Q: The target is a GPW/gp25 family protein from Geobacteraceae: MTIRTDSITSAEWSPKVGSPGEVVEDLADIDQCIGIILTTRPGSDPHRPLFGCDAWRYLDAPASVAIPNIVREVVDAVEMWEPRIDLVRVVPAVSGGQVTISIEWKLKVDEKAASTSEVKLVRPA

The starting design is a 73-residue minibinder: SLLEQLRTMYYILYDYYSKNDYDVEPVEEQLEEDDDEIYYRLQVTRKEDPKKPLYFDIYVDGGNPRVEWERAN

This is the structural model for those sequences.
């Protein structure tokens, strides 16, 4: 007998490649993790003091200084903290005191599984 | 000026990666302000992964300075 509730569809913990539903859940989890990485200041999590991204340090700088440093910090942080992917492209845009980062990436285990994450960085009040 | 802003972006990246022991090489340059053809491409190569260079594209789009990062295929 093979009737099991956990055989329906579920968000699996482990990123396992095998079915389309599992790939979609992995992409969504990775998208969420990228957002957390980029919006967490290093040192704000005492259990993981290096976790996060220093891009926030540049949000008050002029655009010609902020943009290159933000791109650099975003790439470094995502590569450090999200090992399941290869980054393909990172594009910042500045509008109204906000910086939006577009991050194109693909799974290491399946190069045809690609997605784009968008993360908004806002200045602290 | 837009050209001065792009040069600032370029040298921020060049200076950072050069000081951090990366191999940094300009591989494409257009520095004239006509017809939105201001463009730099900076190649940054990690010593531990020399076969996968990183590219920074620094350009103007619609009068706005831009920086993009992309990985070599």
């Amino acid at each position: 007998m093979t009737i099991r509730t956990d055989s329906i569809t579920s968000a699996e913990w482990s990123p396992k490649v095998g079915s389309p539903g599992e790939v979609v859940e992995d992409l969504a989890d990775i998208d969420q993790c990228i957002g957390i990485i980029l919006t967490t200041r290093p040192g704000s999590d005492p259990h993981r003091p290096l976790f996060g991204c220093d891009a926030w340090r540049y949000l008050d700088a002029p655009a010609s200084v902020a943009i290159p440093n933000i791109v650099r910090e975003v790439v470094d942080a995502v590569e450090m903290w999200e090992p399941r992917i290869d980054l393909v492209r990172v594009v910042p845009a500045v509008s109204g005191g906000q910086v939006t980062i577009s991050i194109e990436w693909k799974l290491k285990v399946d190069e045809k599984a690609a997605s784009t994450s968008e993360v908004k960085l806002v200045r602290p009040a | 000026s837009l050209l001065e802003q792009l040069r600032t972006m370029y040298y921020i990246l060049y200076d950072y990666y050069s000081k951090n022991d990366y191999d940094v090489e300009p591989v494409e340059e257009q520095l004239e302000e006509d017809d939105d053809e201001i463009y730099y491409r900076l190649q940054v190569t990690r010593k531990e992964d020399p076969k996968k260079p990183l590219y920074f594209d620094i350009y103007v789009d619609g009068g706005n300075p831009r920086v993009e990062w992309e990985r070599a295929n």

Where do they meet?

A: The structures and binding changes here all come from prediction, not measurement. The site has a helical stretch, Ala63 to Glu79, and a strand, Leu87 to Pro92. The binder's first helix lies against the target's Ser64, Val65, Pro68 and Arg72, while its fourth strand pairs with the target's strand. Each variant is compared with the parent, the best design so far.

Q: If the binder's Asp36 becomes Gly, does it lose grip on the target?

A: No, its predicted grip stays about the same. Neither residue makes steady contact with the target from this loop. The parent stays.

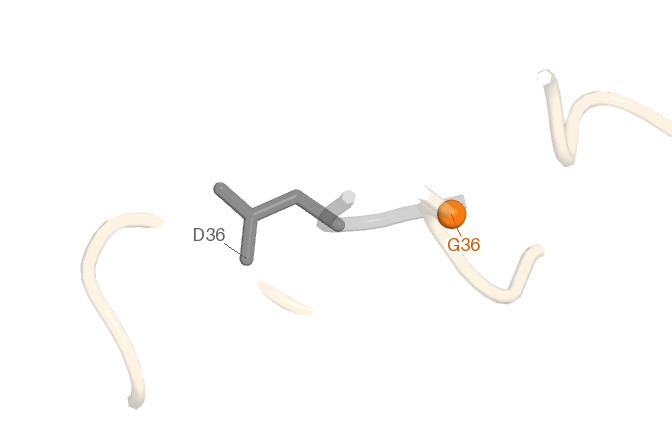
Asp36 to Gly, with no target residue near enough to draw; close-ups show old side chains in gray, new ones in orange and target residues in blue. Each close-up shows one of several predicted models, with close polar atoms joined by dashes; some don't hold up in repeat predictions, and the text doesn't count them.

Q: Suppose the parent acquires Ile12 to Leu and Val67 to Ser. Which way does binding move?

A: Sharply downward, in the prediction. In the binder's helix, Ile12 touches the target's Val65 and Pro68, but Leu reaches only Val65. On the fourth strand, Val67 rests on the target's Ile67 and Val71, which the small, polar Ser only grazes. Lost hydrophobic packing is a likely cause, though either change could be responsible. Neither is kept.

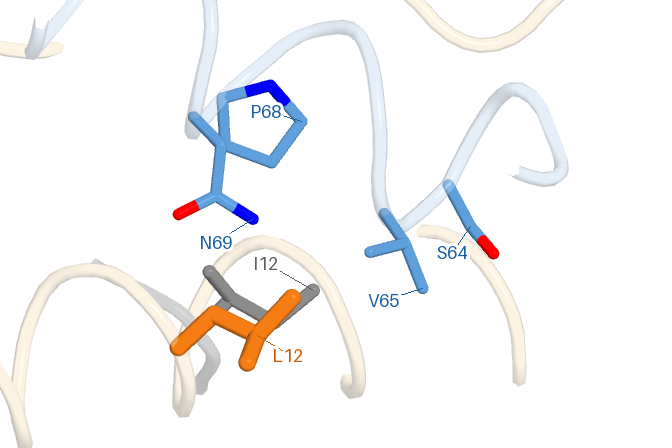
Ile12 to Leu, beside the target's Ser64, Val65, Pro68 and Asn69.

Q: Is Arg66 to Ser harmful or helpful to the complex?

A: Helpful, by prediction. Arg66, on the fourth strand, has no steady target contact, and Ser just brushes the target's Ile67 and Pro92. The binder's neighboring Val67 shifts from the target's Val71 to Pro68. Removing a long, charged side chain may help the strand settle beside this nonpolar patch. This variant becomes the parent.

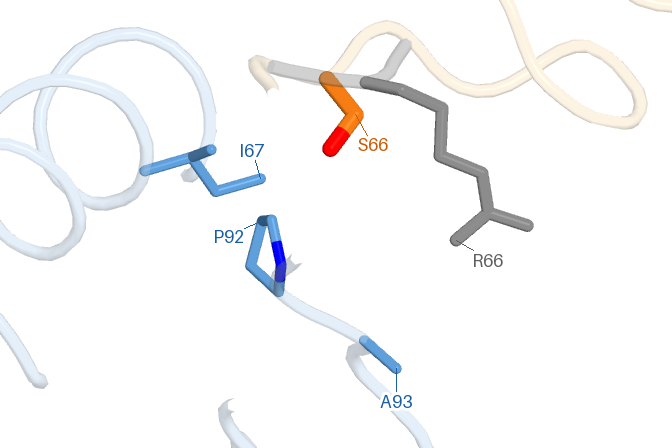
Arg66 to Ser, near the target's Ile67, Pro92 and Ala93.

Q: Is binding preserved, improved or reduced after Val67 to Trp and Glu70 to Trp?

A: Predicted binding is greatly reduced. In the parent, Val67 sits against the target's Ile67 and Pro68, and Glu70 forms a salt bridge with its Arg89. The variant cannot be placed reliably, so its contacts are unknown. Two large rings may crowd the pairing strand, but neither can be singled out, and both are dropped.

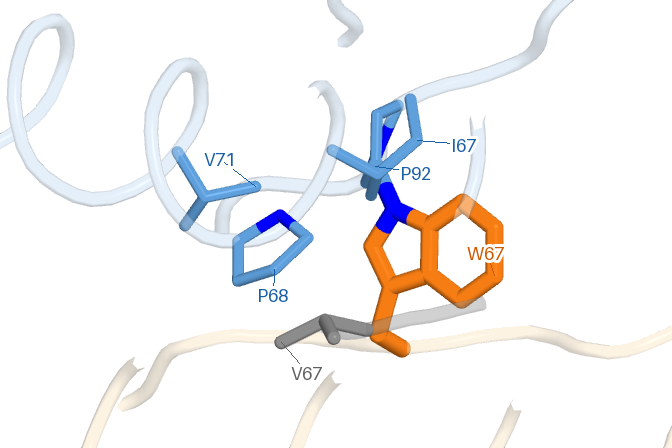
Val67 to Trp, with the target's Ile67, Pro68, Val71 and Pro92.

Q: Does the Arg71 to Lys variant retain less affinity than the parent?

A: No, its computed affinity is about the same. Lys keeps the backbone hydrogen bond to the target's Val88, loses Arg's bond to the Leu87 backbone, and comes near the target's similarly charged Lys106. The strand pairing seems to matter more here than the side chain's tip. Arg71 stays.

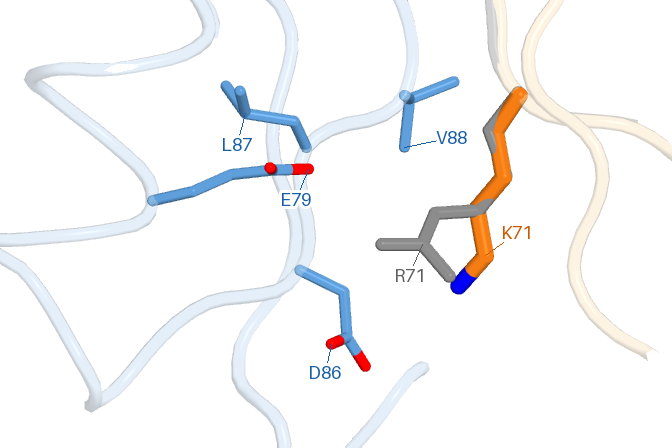
Arg71 to Lys, near the target's Glu79, Asp86, Leu87 and Val88.

Q: Is Met9 to Asn tolerated without loss of affinity?

A: No, predicted affinity falls steeply. From the binder's helix, Met9 reaches the target's Ser64, Ile67 and Pro68, while Asn keeps only Ser64 and Pro68. A polar amide may be costly to bury here without a hydrogen-bond partner. The change is dropped.

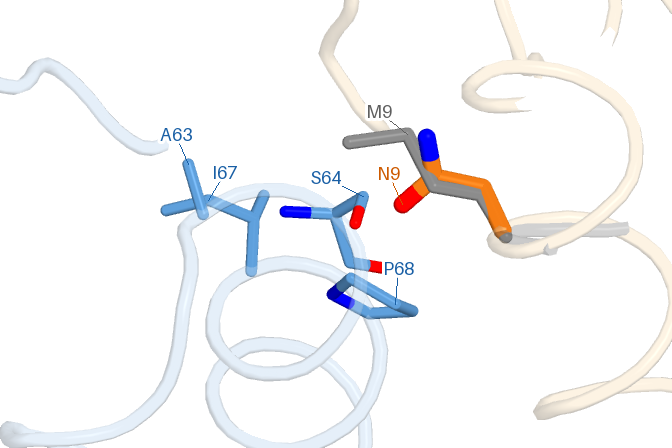
Met9 to Asn, facing the target's Ala63, Ser64, Ile67 and Pro68.

Q: And if Met9 becomes Thr, does the grip loosen?

A: No, the modelled grip holds about level. Thr also misses the target's Ile67, so that loss alone cannot explain the Asn result. It touches Pro68 and hydrogen-bonds to the Ser64 backbone, while the binder's Asn64, Pro65 and Val67 pick up contacts. A methyl group and a satisfied hydroxyl may make up for Met. The parent is unchanged.

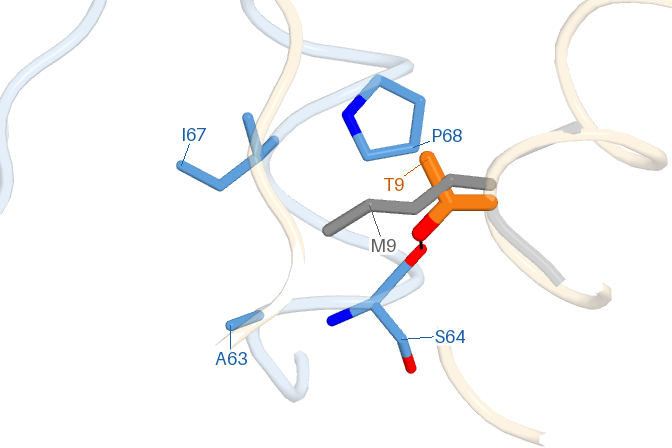
Met9 to Thr, facing the target's Ala63, Ser64, Ile67 and Pro68.

Q: With Leu54 to Ser and Asp57 to Asn together, where does binding go?

A: Upward, most likely. Both lie on the binder's third strand, without steady target contact before or after. The binder even loses Arg46's salt bridge to the target's Glu79 and Arg71's bond to the Leu87 backbone. The contacts do not explain the gain, and neither change can take sole credit. Both pass into the new parent.

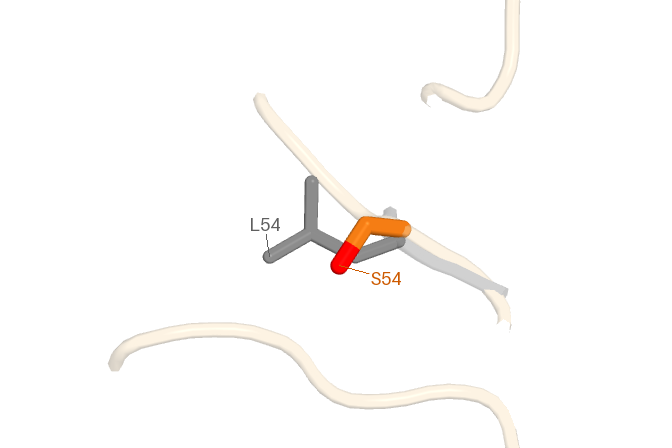
Leu54 to Ser, with no target residue close enough to show.

Q: Does Asp35 to Ala help or harm the complex?

A: Neither; it is predicted to be roughly neutral. This loop position stays clear of the target with either residue, so removing its charge probably matters little. Asp35 remains.

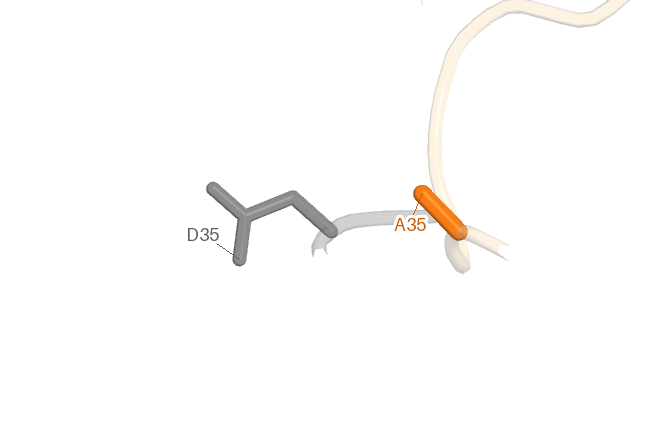
Asp35 to Ala, with no target residue within drawing range.

Q: Does Glu70 to Arg preserve, improve or reduce binding?

A: Predicted binding is preserved. The salt bridge with the target's Arg89 gives way to two neighboring positive charges, yet the side chains still lie against each other. This suggests the bridge contributes little. The parent keeps Glu70.

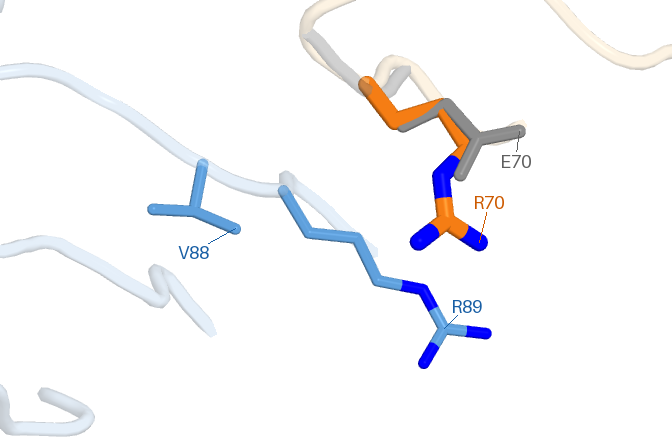
Glu70 to Arg, beside the target's Val88 and Arg89.

Q: Does a variant combining Pro26 to Ile with Glu70 to Arg hold less affinity than the parent?

A: No, it is predicted to hold more. Arg70 again trades the salt bridge for packing on the target's Arg89, and position 26 makes no steady contact either way. The binder's Pro65 gains the target's Ala63 and Ser64, Val67 regains Val71, and Met9 loses Ile67.

Since Arg70 alone is neutral, the gain points to Ile26, by itself or in combination. Position 26 is in the first strand, where Ile can offer the backbone hydrogen bond that Pro lacks, perhaps steadying the sheet. This variant becomes the parent.

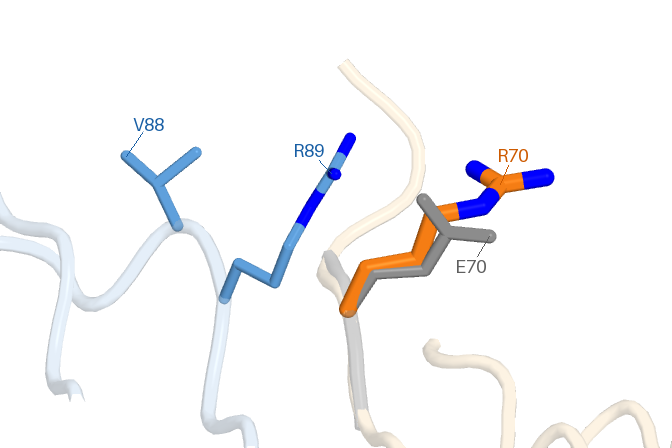
Glu70 to Arg in the variant also carrying Pro26 to Ile, beside the target's Val88 and Arg89.

Q: Can the binder take Leu13 to Gln and Tyr16 to Arg without losing affinity?

A: No, the predicted loss is large. In the binder's helix, Leu13 covers the target's Pro68, while Tyr16 lies against Arg72 and hydrogen-bonds to Asp76. Those contacts go: Gln only skims the target's Arg72, and Arg hardly reaches its Asp54 and Glu73. This face appears to favor nonpolar and aromatic groups, though the two effects cannot be separated. Both changes are discarded.

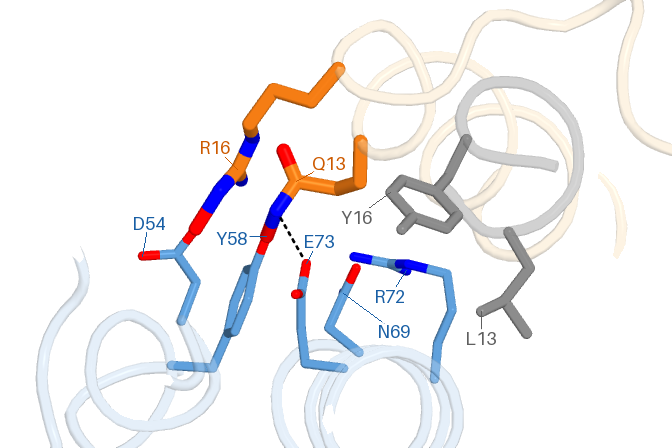
Leu13 to Gln and Tyr16 to Arg, with the target's Asp54, Tyr58, Asn69, Arg72 and Glu73.

Q: Would Thr8 to Ile cost the binder any grip?

A: No, the expected grip is much the same. Thr8, in the helix, only brushes the target's Ser64 and Val65, and Ile packs against Ser64. Extra hydrophobic bulk seems to earn little beside a small polar residue. Thr8 stays.

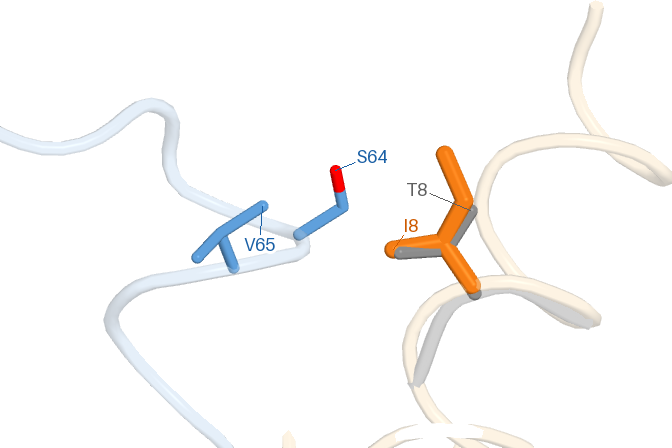
Thr8 to Ile, near the target's Ser64 and Val65.

Q: If the parent acquires Val67 to Phe, which direction does binding take?

A: Far downward, the prediction says. Phe keeps Val's contacts with the target's Ile67, Pro68 and Val71 and adds Pro92. However, the binder's Gln5 and Pro65 lose the target's Ser64, and Trp69 loses Val88. The ring probably wedges the surfaces apart, so touching more residues need not mean fitting better. Val67 stays.

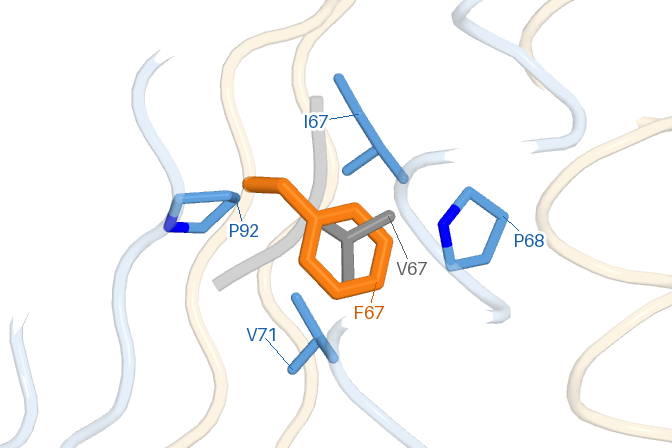
Val67 to Phe, among the target's Ile67, Pro68, Val71 and Pro92.

Q: Is Trp69 to Val helpful or harmful?

A: Harmful, as modelled. From the fourth strand, Trp69 spans the target's Val75 and Leu87 through Val90. Val keeps the backbone hydrogen bond to Val90 but packs only against Val75. It is probably too small for the hollow between the target's helix and strand, so Trp69 is retained.

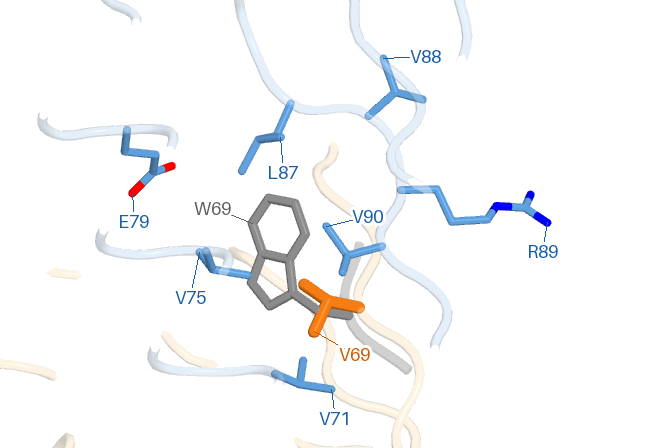
Trp69 to Val, with the target's Val71, Val75, Glu79 and Leu87 through Val90.

Q: After Tyr17 to Arg and Val67 to Ala, is binding preserved, improved or reduced?

A: Reduced, according to the prediction. The helix residue Tyr17 lies against the target's Arg72, whereas Arg makes no steady contact, possibly because like charges repel. Ala67 only grazes the patch that Val fills. The binder's Tyr22 and Arg46 form new bonds to the target's Asp76, apparently without compensating. Either change may be responsible, and neither is kept.

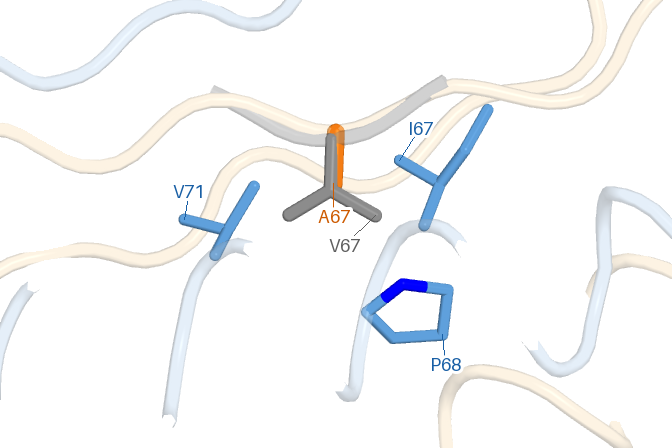
Val67 to Ala, beside the target's Ile67, Pro68 and Val71.

Q: Which design is best overall?

A: The one carrying Pro26 to Ile, Leu54 to Ser, Asp57 to Asn, Arg66 to Ser and Glu70 to Arg. Its modelled interface is confident, and its predicted binding is far better than at the start: SLLEQLRTMYYILYDYYSKNDYDVEIVEEQLEEDDDEIYYRLQVTRKEDPKKPSYFNIYVDGGNPSVEWRRAN

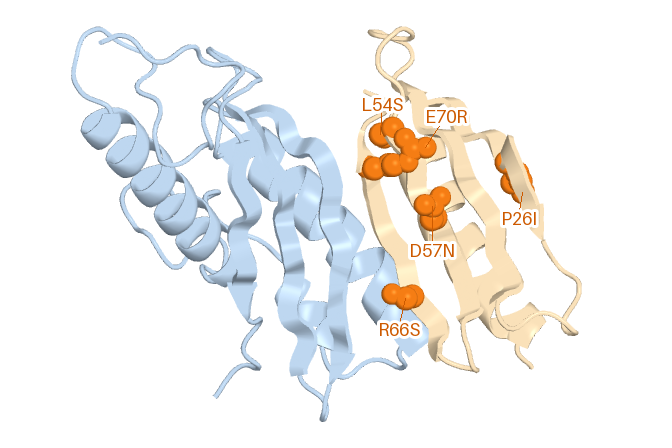
The final complex, with the target pale blue, the binder pale orange and the changed side chains as orange spheres.

Q: What does this target want from a binder?

A: The predictions favor a strand that pairs with the target's Val88 and Val90 through the backbones of binder residues 71 and 69. That strand does best with a large aromatic, Trp, at 69 and a compact hydrophobic Val at 67, against the target's Ile67, Pro68 and Val71. Ser is preferred to Arg at 66, while 70 accepts either charge and 71 takes Arg or Lys.

On the binder's helix, they favor Met or Thr at 9. They also support keeping Ile12 and Leu13 over the target's Pro68, and Tyr16 and Tyr17 against its Arg72, although these four are only changed alongside other residues.

They count against Asn at 9, shrinking Trp69 and an aromatic at 67, and less certainly against shrinking Val67 or making the helix face more polar. The gains come with that core intact, from changes at its edge or away from the target.